# Mutating a nanobody against flagellar rod protein FlgC

The target was the flagellar basal-body rod protein FlgC from Vibrionaceae.

Target sequence: MSILDGMNAATTAMNAQAHRLNAVAGNIANLNTVASSPEQAHKARLVEFKTIYQGEAQTVAVSNIVESTAPNRPIFDPTNPLADEKGYVYASNVNREEQMADLISAQQSYEANAQVAKTLKNLAITSIKSIKSNQ

Starting nanobody, numbered sequentially along the chain: QVQLQESGGGLVQAGGSLRLSCAASGSIFIIVAWGWYRQAPGKQRELLASILIGGMGDYADSVKDRFTISRDNAKNTVYLQINSLKPEDTAVYYCNSKSVSRGLELDEYWGQGTQVTVSS

Modelled complex:
């Protein structure tokens, strides 16, 4: 595995985690939103990953972004301007605890891959300097 | 626990540009989103642009051709580049953040605002 293959694998994983971070952040931003119907209510967007290779270096990429199939819970709130004729609004289907945990995991994975990329960049620089054969 | 401080406002002639900055300080864990708002006298506060922690941005139609939001997660700072300014852009500009605390609570914070005045 070359230093370049390792750097490419780490940056690929960083990009995948950035997509995950945006999805999780969007879901968290909509935790408390309501809509006039279940069809209009926010559906959590969930990222799926696949294993890919940069040369021999194993890494991850986004394979799909899917909507959660969990129900959008009705809330009786007849004074809400968005309430339907029966007095209900419909909550997002975001699972707060799962999304908060996923936020932390995605941030940690992004930072870990960023550190790997930085380390391999420094190794590449050191290798270039040793080519002069006088060091 | 988190404090937001805007800077970069001021007086500018029509057609000019400003770069607004907003730095977060205090007990920061994870900032998931930033927003820029403005409020002109006698008007409601309006959302201009937002950006998520992963870099995805969004803009109000009224400013999408002239304003650019960006962020530097390492510095806990969000920026708004505002170009081709018009007298109707005169307002107090506010930054906003949505942050997750270490107790896994989602909190919203506002800056004090920075005045932008556009002369004809």
């Amino acid at each position: 595995m070359s230093i370049l293959d390792g750097m490419n694998a780490a940056t690929t994983a960083m990009n995948a985690q950035a997509h995950r971070l945006n999805a999780v952040a969007g879901n968290i931003a909509n935790l408390n939103t309501v809509a006039s119907s279940p069809e209009q209510a926010h559906k959590a967007r969930l990222v799926e990953f696949k294993t890919i290779y940069q040369g021999e270096a194993q890494t991850v990429a986004v394979s799909n972004i899917v909507e959660s199939t969990a129900p959008n819970r009705p809330i009786f709130d007849p004074t809400n301007p968005l309430a339907d004729e029966k007095g209900y609004v419909y909550a997002s289907n975001v699972n707060r605890e799962e999304q908060m945990a996923d936020l932390i995991s995605a941030q940690q994975s992004y930072e870990a891959n960023a550190q790997v990329a930085k380390t391999l960049k420094n190794l590449a620089i050191t290798s270039i300097k040793s080519i002069k054969s006088n060091q | 626990q988190v404090q937001l401080q805007e800077s970069g406002g001021g007086l500018v002639q029509a057609g000019g540009s400003l770069r607004l900055s907003c730095a977060a300080s205090g007990s920061i864990f994870i900032i998931v989103a930033w927003g820029w708002y403005r409020q002109a006298p006698g008007k409601q506060r309006e959302l201009l642009a937002s950006i998520l922690i992963g870099g995805m941005g969004d803009y109000a139609d009224s400013v999408k051709d002239r304003f650019t939001i960006s962020r530097d997660n390492a510095k806990n700072t969000v920026y708004l580049q505002i170009n081709s300014l018009k007298p109707e852009d005169t307002a107090v500009y506010y930054c906003n953040s949505k942050s997750v605390s270490r107790g896994l609570e989602l909190d919203e914070y506002w800056g004090q605002g920075t005045q932008v005045t556009v002369s004809s």

All structures and outcomes here were computed from predicted interfaces, not measured.

## Candidate 1: M56E

Binder M56, in CDR2, lay against target N22 and made a backbone hydrogen bond to it. The binder carrying M56E was predicted to outperform the starting design. Glutamate kept both contacts and added a salt bridge to target R45, although binder F29 lost touch with target I104. The new charge pair probably explained the gain, and M56E was carried forward.

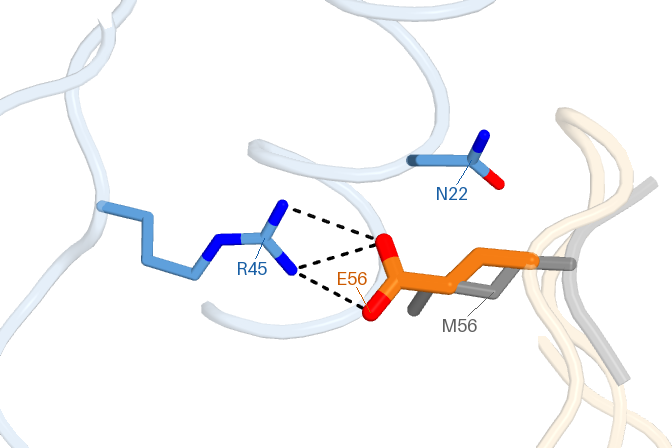
M56E beside target N22 and R45, with the old side chain gray, the new one orange and target residues blue. In every panel, a dashed line is a polar contact in that particular model; the text goes by what most predictions agree on, which may be fewer bonds.

## Candidate 2: G55I

The neighboring binder residue, G55, also made a backbone hydrogen bond to target N22. Computed binding for G55I was far weaker than for the best design so far. No reliable pose emerged, so the new contacts were unknown. A branched side chain may have crowded the loop or disfavored a backbone shape open to glycine.

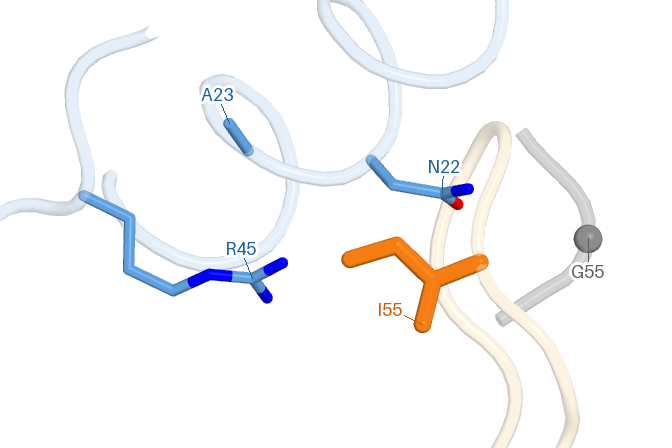
G55I overlaid on the earlier pose, near target N22, A23 and R45.

## Candidate 3: E56G

Binder E56 touched target N22 and paired with target R45. With E56G in place, the modelled binder appeared to underperform the best design so far. Glycine held no lasting contact with the target. Even the backbone hydrogen bond disappeared, suggesting that the side chain had helped position the loop as well as supplying a charge.

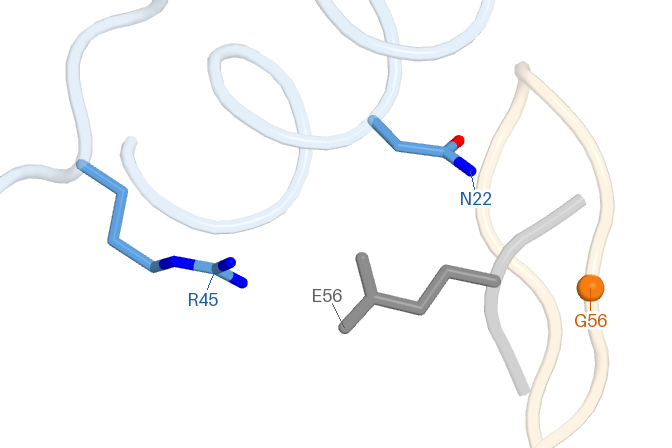
E56G with target N22 and R45.

## Candidate 4: G55A/L106I

This pair changed binder G55, bonded to target N22, and binder L106, which rested on target I28 from CDR3. G55A/L106I was expected to weaken binding greatly. The binder could not be placed with confidence. Both changes were chemically modest, hinting at a tight geometric requirement, but neither could be blamed alone.

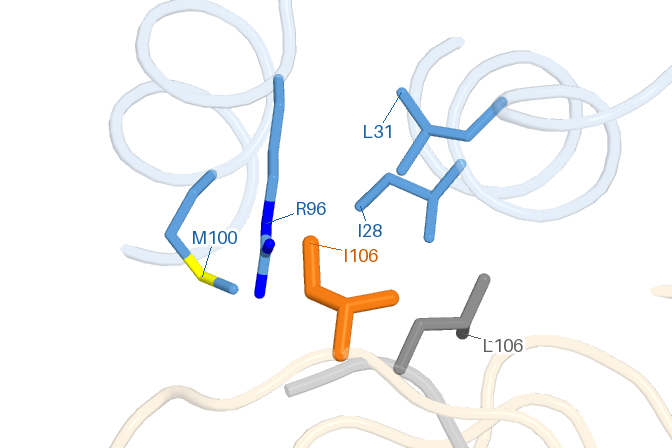
L106I among target I28, L31, R96 and M100.

## Candidate 5: I53D/L106K

Binder I53, in CDR2, contacted target L21, while binder L106 contacted target I28. In models of the complex, the I53D/L106K variant bound far less favorably than the best design so far. Its pose was uncertain. Both mutations put a charge where hydrophobic side chains had met, and removing water from those charges would probably have been costly.

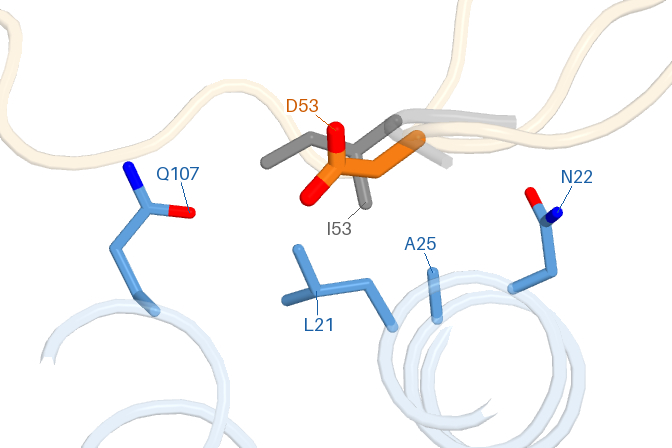
I53D overlaid on the earlier pose, near target L21, N22, A25 and Q107.

## Candidate 6: G54Q/V100I

Binder G54 made a backbone hydrogen bond to target N22, and binder V100, in CDR3, sat against target M100 and L103. The prediction for G54Q/V100I was a large regression from the best design so far. Without a dependable structure, the effect of a polar side chain in CDR2 could not be separated from that of extra bulk in CDR3.

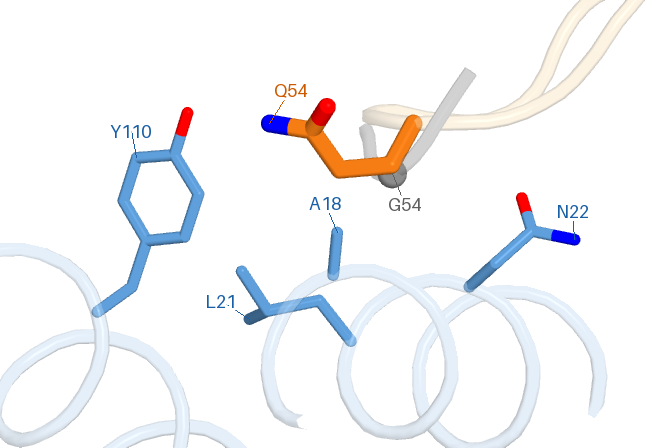
G54Q with target A18, L21, N22 and Y110.

## Candidate 7: V32E/G54T

Binder V32, in CDR1, touched target A25 and L103, and it was mutated together with G54, a partner of target N22. The binder carrying V32E/G54T was predicted to fall far short of the best design so far. It found no convincing placement. Glutamate plausibly suited the nonpolar patch poorly, though threonine may also have contributed.

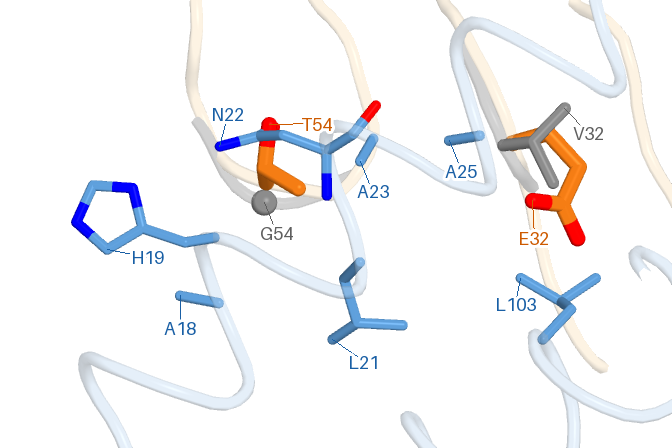
V32E/G54T overlaid on the earlier pose, near target residues including L21, N22, A25 and L103.

## Candidate 8: G55D

This mutation put an acidic side chain on binder G55, whose backbone bonded to target N22. For G55D, the computation gave much weaker binding. Again the pose was unresolved. That aspartate and isoleucine both fared badly suggested a need for glycine's small size or flexibility, regardless of polarity.

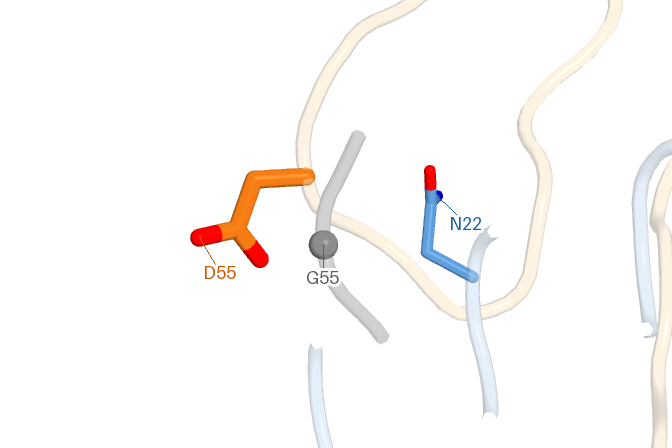
G55D beside target N22.

## Candidate 9: G55L/E56S

Binder G55 and E56 both bonded to target N22, and E56 also reached target R45. With G55L/E56S in place, predicted binding dropped far below that of the best design so far. No trustworthy contacts could be read. The pair removed both the glycine and the negative charge, and either loss could have mattered.

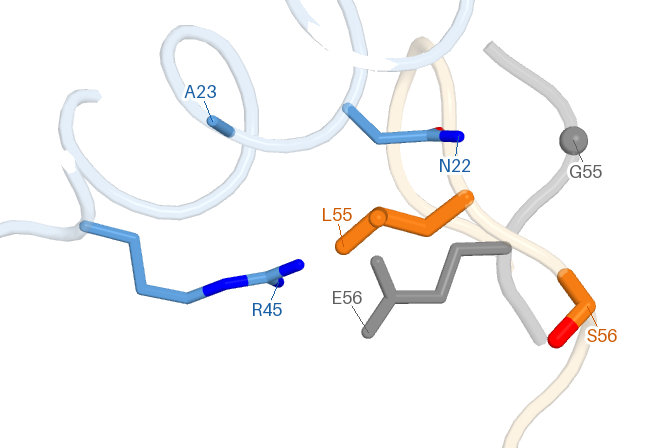
G55L/E56S overlaid on the earlier pose, near target N22, A23 and R45.

## Candidate 10: V100F

Binder V100 nestled against M100 and L103 on a target helix. V100F was expected to weaken binding sharply. Phenylalanine kept target M100 and reached target I28, but gave up L103. Elsewhere, binder L52 lost target G26, while binder F29 regained target I104. The ring was probably too large for the valine's place and shifted the binder's seating.

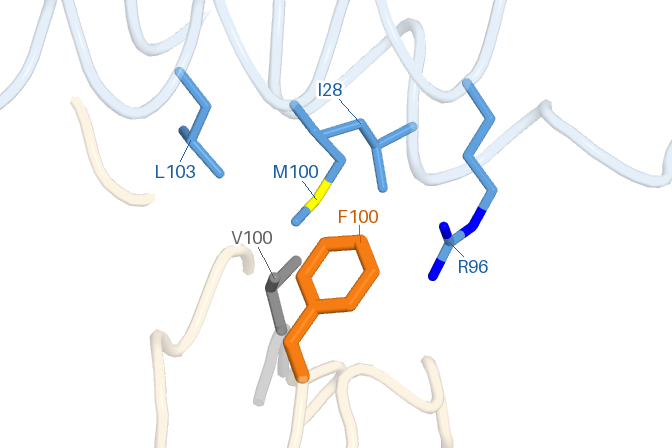
V100F among target I28, R96, M100 and L103.

## Candidate 11: L52R/G54T

Binder L52, in CDR2, lay across target N22, A25 and G26, and binder G54 bonded to N22. In the modelled complex, L52R/G54T bound much less favorably than the best design so far. No clear binding mode emerged. A long, charged arginine may have fitted poorly against small helix residues, but neither mutation was tested alone.

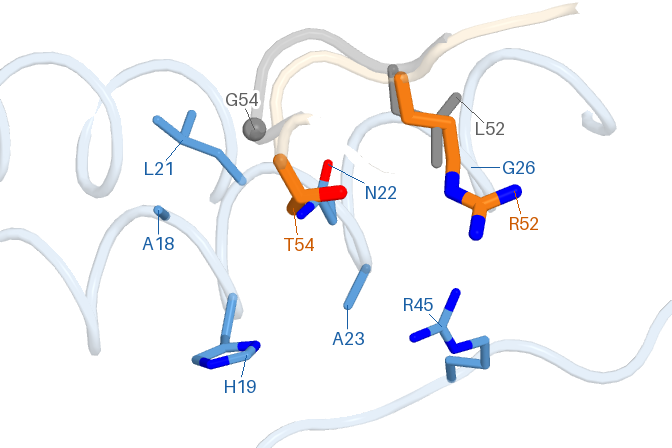
L52R/G54T overlaid on the earlier pose, near target residues including L21, N22, G26 and R45.

## Candidate 12: G54F/S99D

Binder G54 offered only its backbone bond to target N22, and binder S99, in CDR3, had no stable target contact. The prediction for G54F/S99D was an improvement on the best design so far.

F54 kept the hydrogen bond and laid its ring against target A18, L21 and Y110, while D99 made no lasting contact. Binder I53 gained a backbone bond to target N22 and contact with A25, and binder F29 returned to target I104. In exchange, binder G55 and E56 lost their contacts with N22.

Covering a largely hydrophobic patch with the ring was the likeliest source of the gain, although an indirect effect of D99 could not be excluded. Both mutations were carried forward alongside M56E.

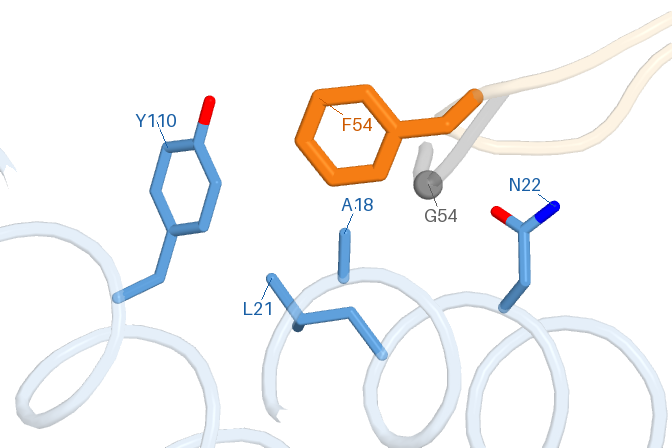
G54F with target A18, L21, N22 and Y110.

## Candidate 13: I53Q

Binder I53 now touched target L21 and A25 and made a backbone bond to N22. The binder carrying I53Q was predicted to underperform the best design so far by a wide margin. Glutamine traded those contacts for a hydrogen bond to target Q107. Binder L52 lost target A25, and binder F54 lost its bond to N22, though G55 recovered one. The new polar contacts apparently could not repay the lost hydrophobic packing.

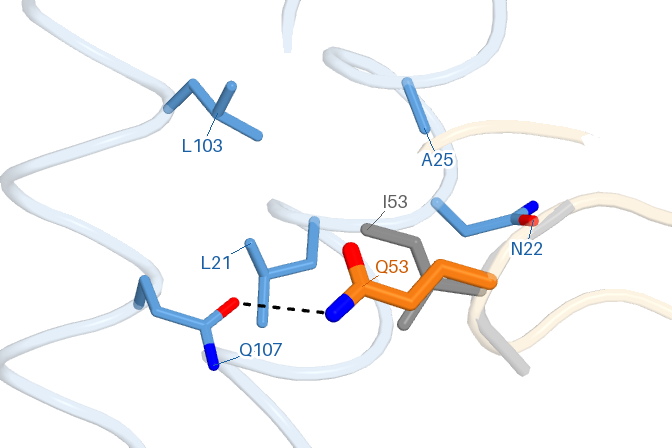
I53Q among target L21, N22, A25, L103 and Q107.

## Candidate 14: I53D

Aspartate, this time alone, replaced binder I53 beside target L21, N22 and A25. Computed binding for I53D was far weaker. The model gave no reliable pose, but a carboxylate facing leucine and alanine would probably have lost hydration without gaining a charged partner.

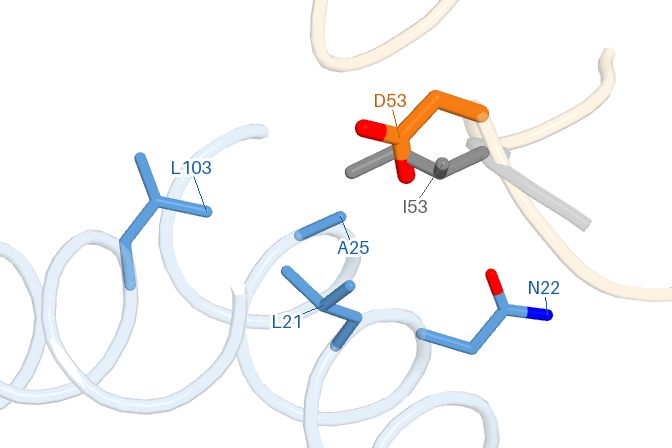
I53D overlaid on the earlier pose, near target L21, N22, A25 and L103.

## Candidate 15: I53T/L104I

Binder I53, on target L21 and A25, was changed along with binder L104, a CDR3 residue that touched target M100 and I104 and made a backbone bond to target R96. With I53T/L104I in place, the modelled binder fell far behind the best design so far. Its placement was uncertain. The smaller, more polar threonine may have weakened packing, and altered branching at binder position 104 may have done likewise.

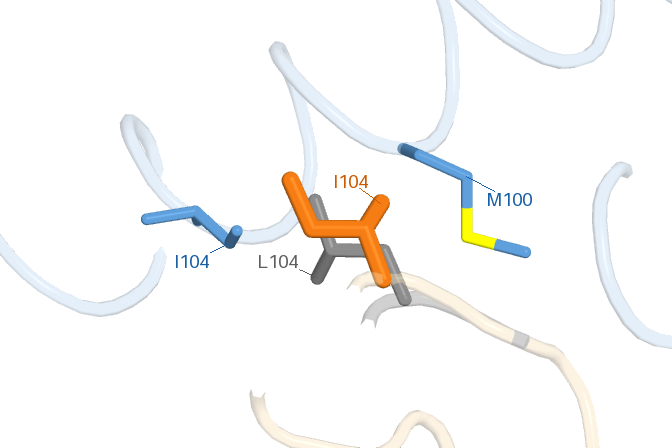
Binder mutation L104I beside target M100 and I104.

## Candidate 16: I53Y/K98F

Binder I53 contacted target L21, N22 and A25, while binder K98, in CDR3, leaned on target A29 and hydrogen-bonded to its backbone. I53Y/K98F was expected to weaken binding greatly. Tyrosine retained L21 and the bond to N22 but lost A25. Phenylalanine only grazed A29, and its ring could not replace lysine's hydrogen bond. Either loss, or both, may have caused the decline.

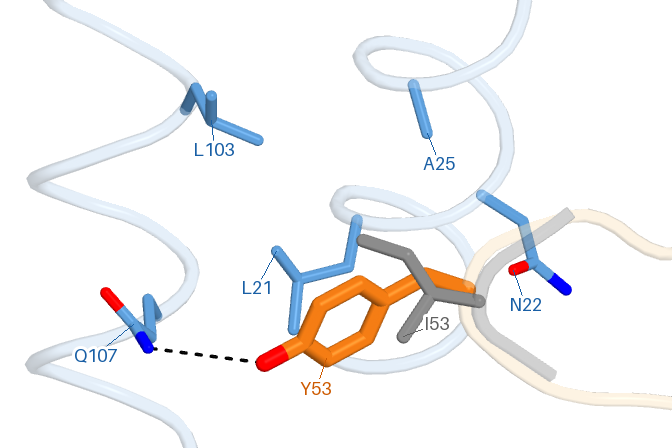
I53Y among target L21, N22, A25, L103 and Q107.

## The resulting design

The best design overall was candidate 12, carrying G54F/M56E/S99D. It was predicted to bind far better than the starting nanobody, with a confidently modelled interface.

Final sequence: QVQLQESGGGLVQAGGSLRLSCAASGSIFIIVAWGWYRQAPGKQRELLASILIFGEGDYADSVKDRFTISRDNAKNTVYLQINSLKPEDTAVYYCNSKDVSRGLELDEYWGQGTQVTVSS

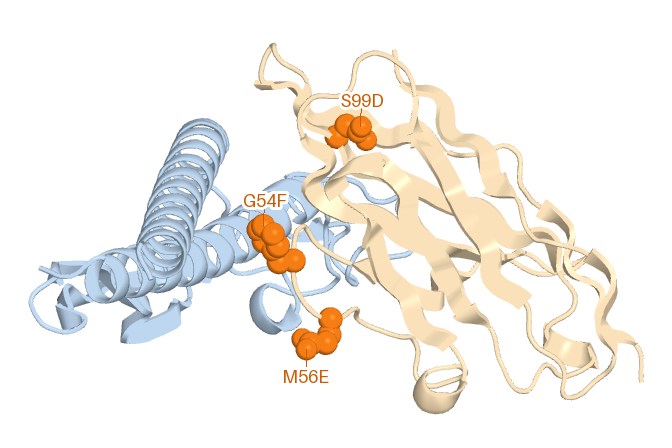
The whole final complex, with the target pale blue, the binder pale orange and the side chains changed by G54F/M56E/S99D as orange spheres.

## What FlgC asked of a binder

The predictions favored closely fitted hydrophobic side chains on the target's helices, supported by backbone hydrogen bonds to target N22 and R96. In CDR2, that meant leucine at 52, isoleucine at 53 and an aromatic ring at 54 facing target A18, L21 and Y110, though F54 was only tested with D99. Glycine was preferred at 55. Glutamate at 56 helped when introduced, apparently through target R45, but was not among the final design's main contacts.

Binder F29, I30, V32, V100, L104 and L106 covered the nonpolar surface formed by target A25, I28, L31, M100, L103 and I104, while binder K98 supplied a hydrogen bond to target A29.

The predictions disfavored replacing binder G55, putting polar or charged residues at 53, and enlarging V100 to phenylalanine. Charges at binder positions 32, 52 and 106, and the loss of K98, also accompanied large predicted losses, but only in paired mutations, so those cautions were less certain.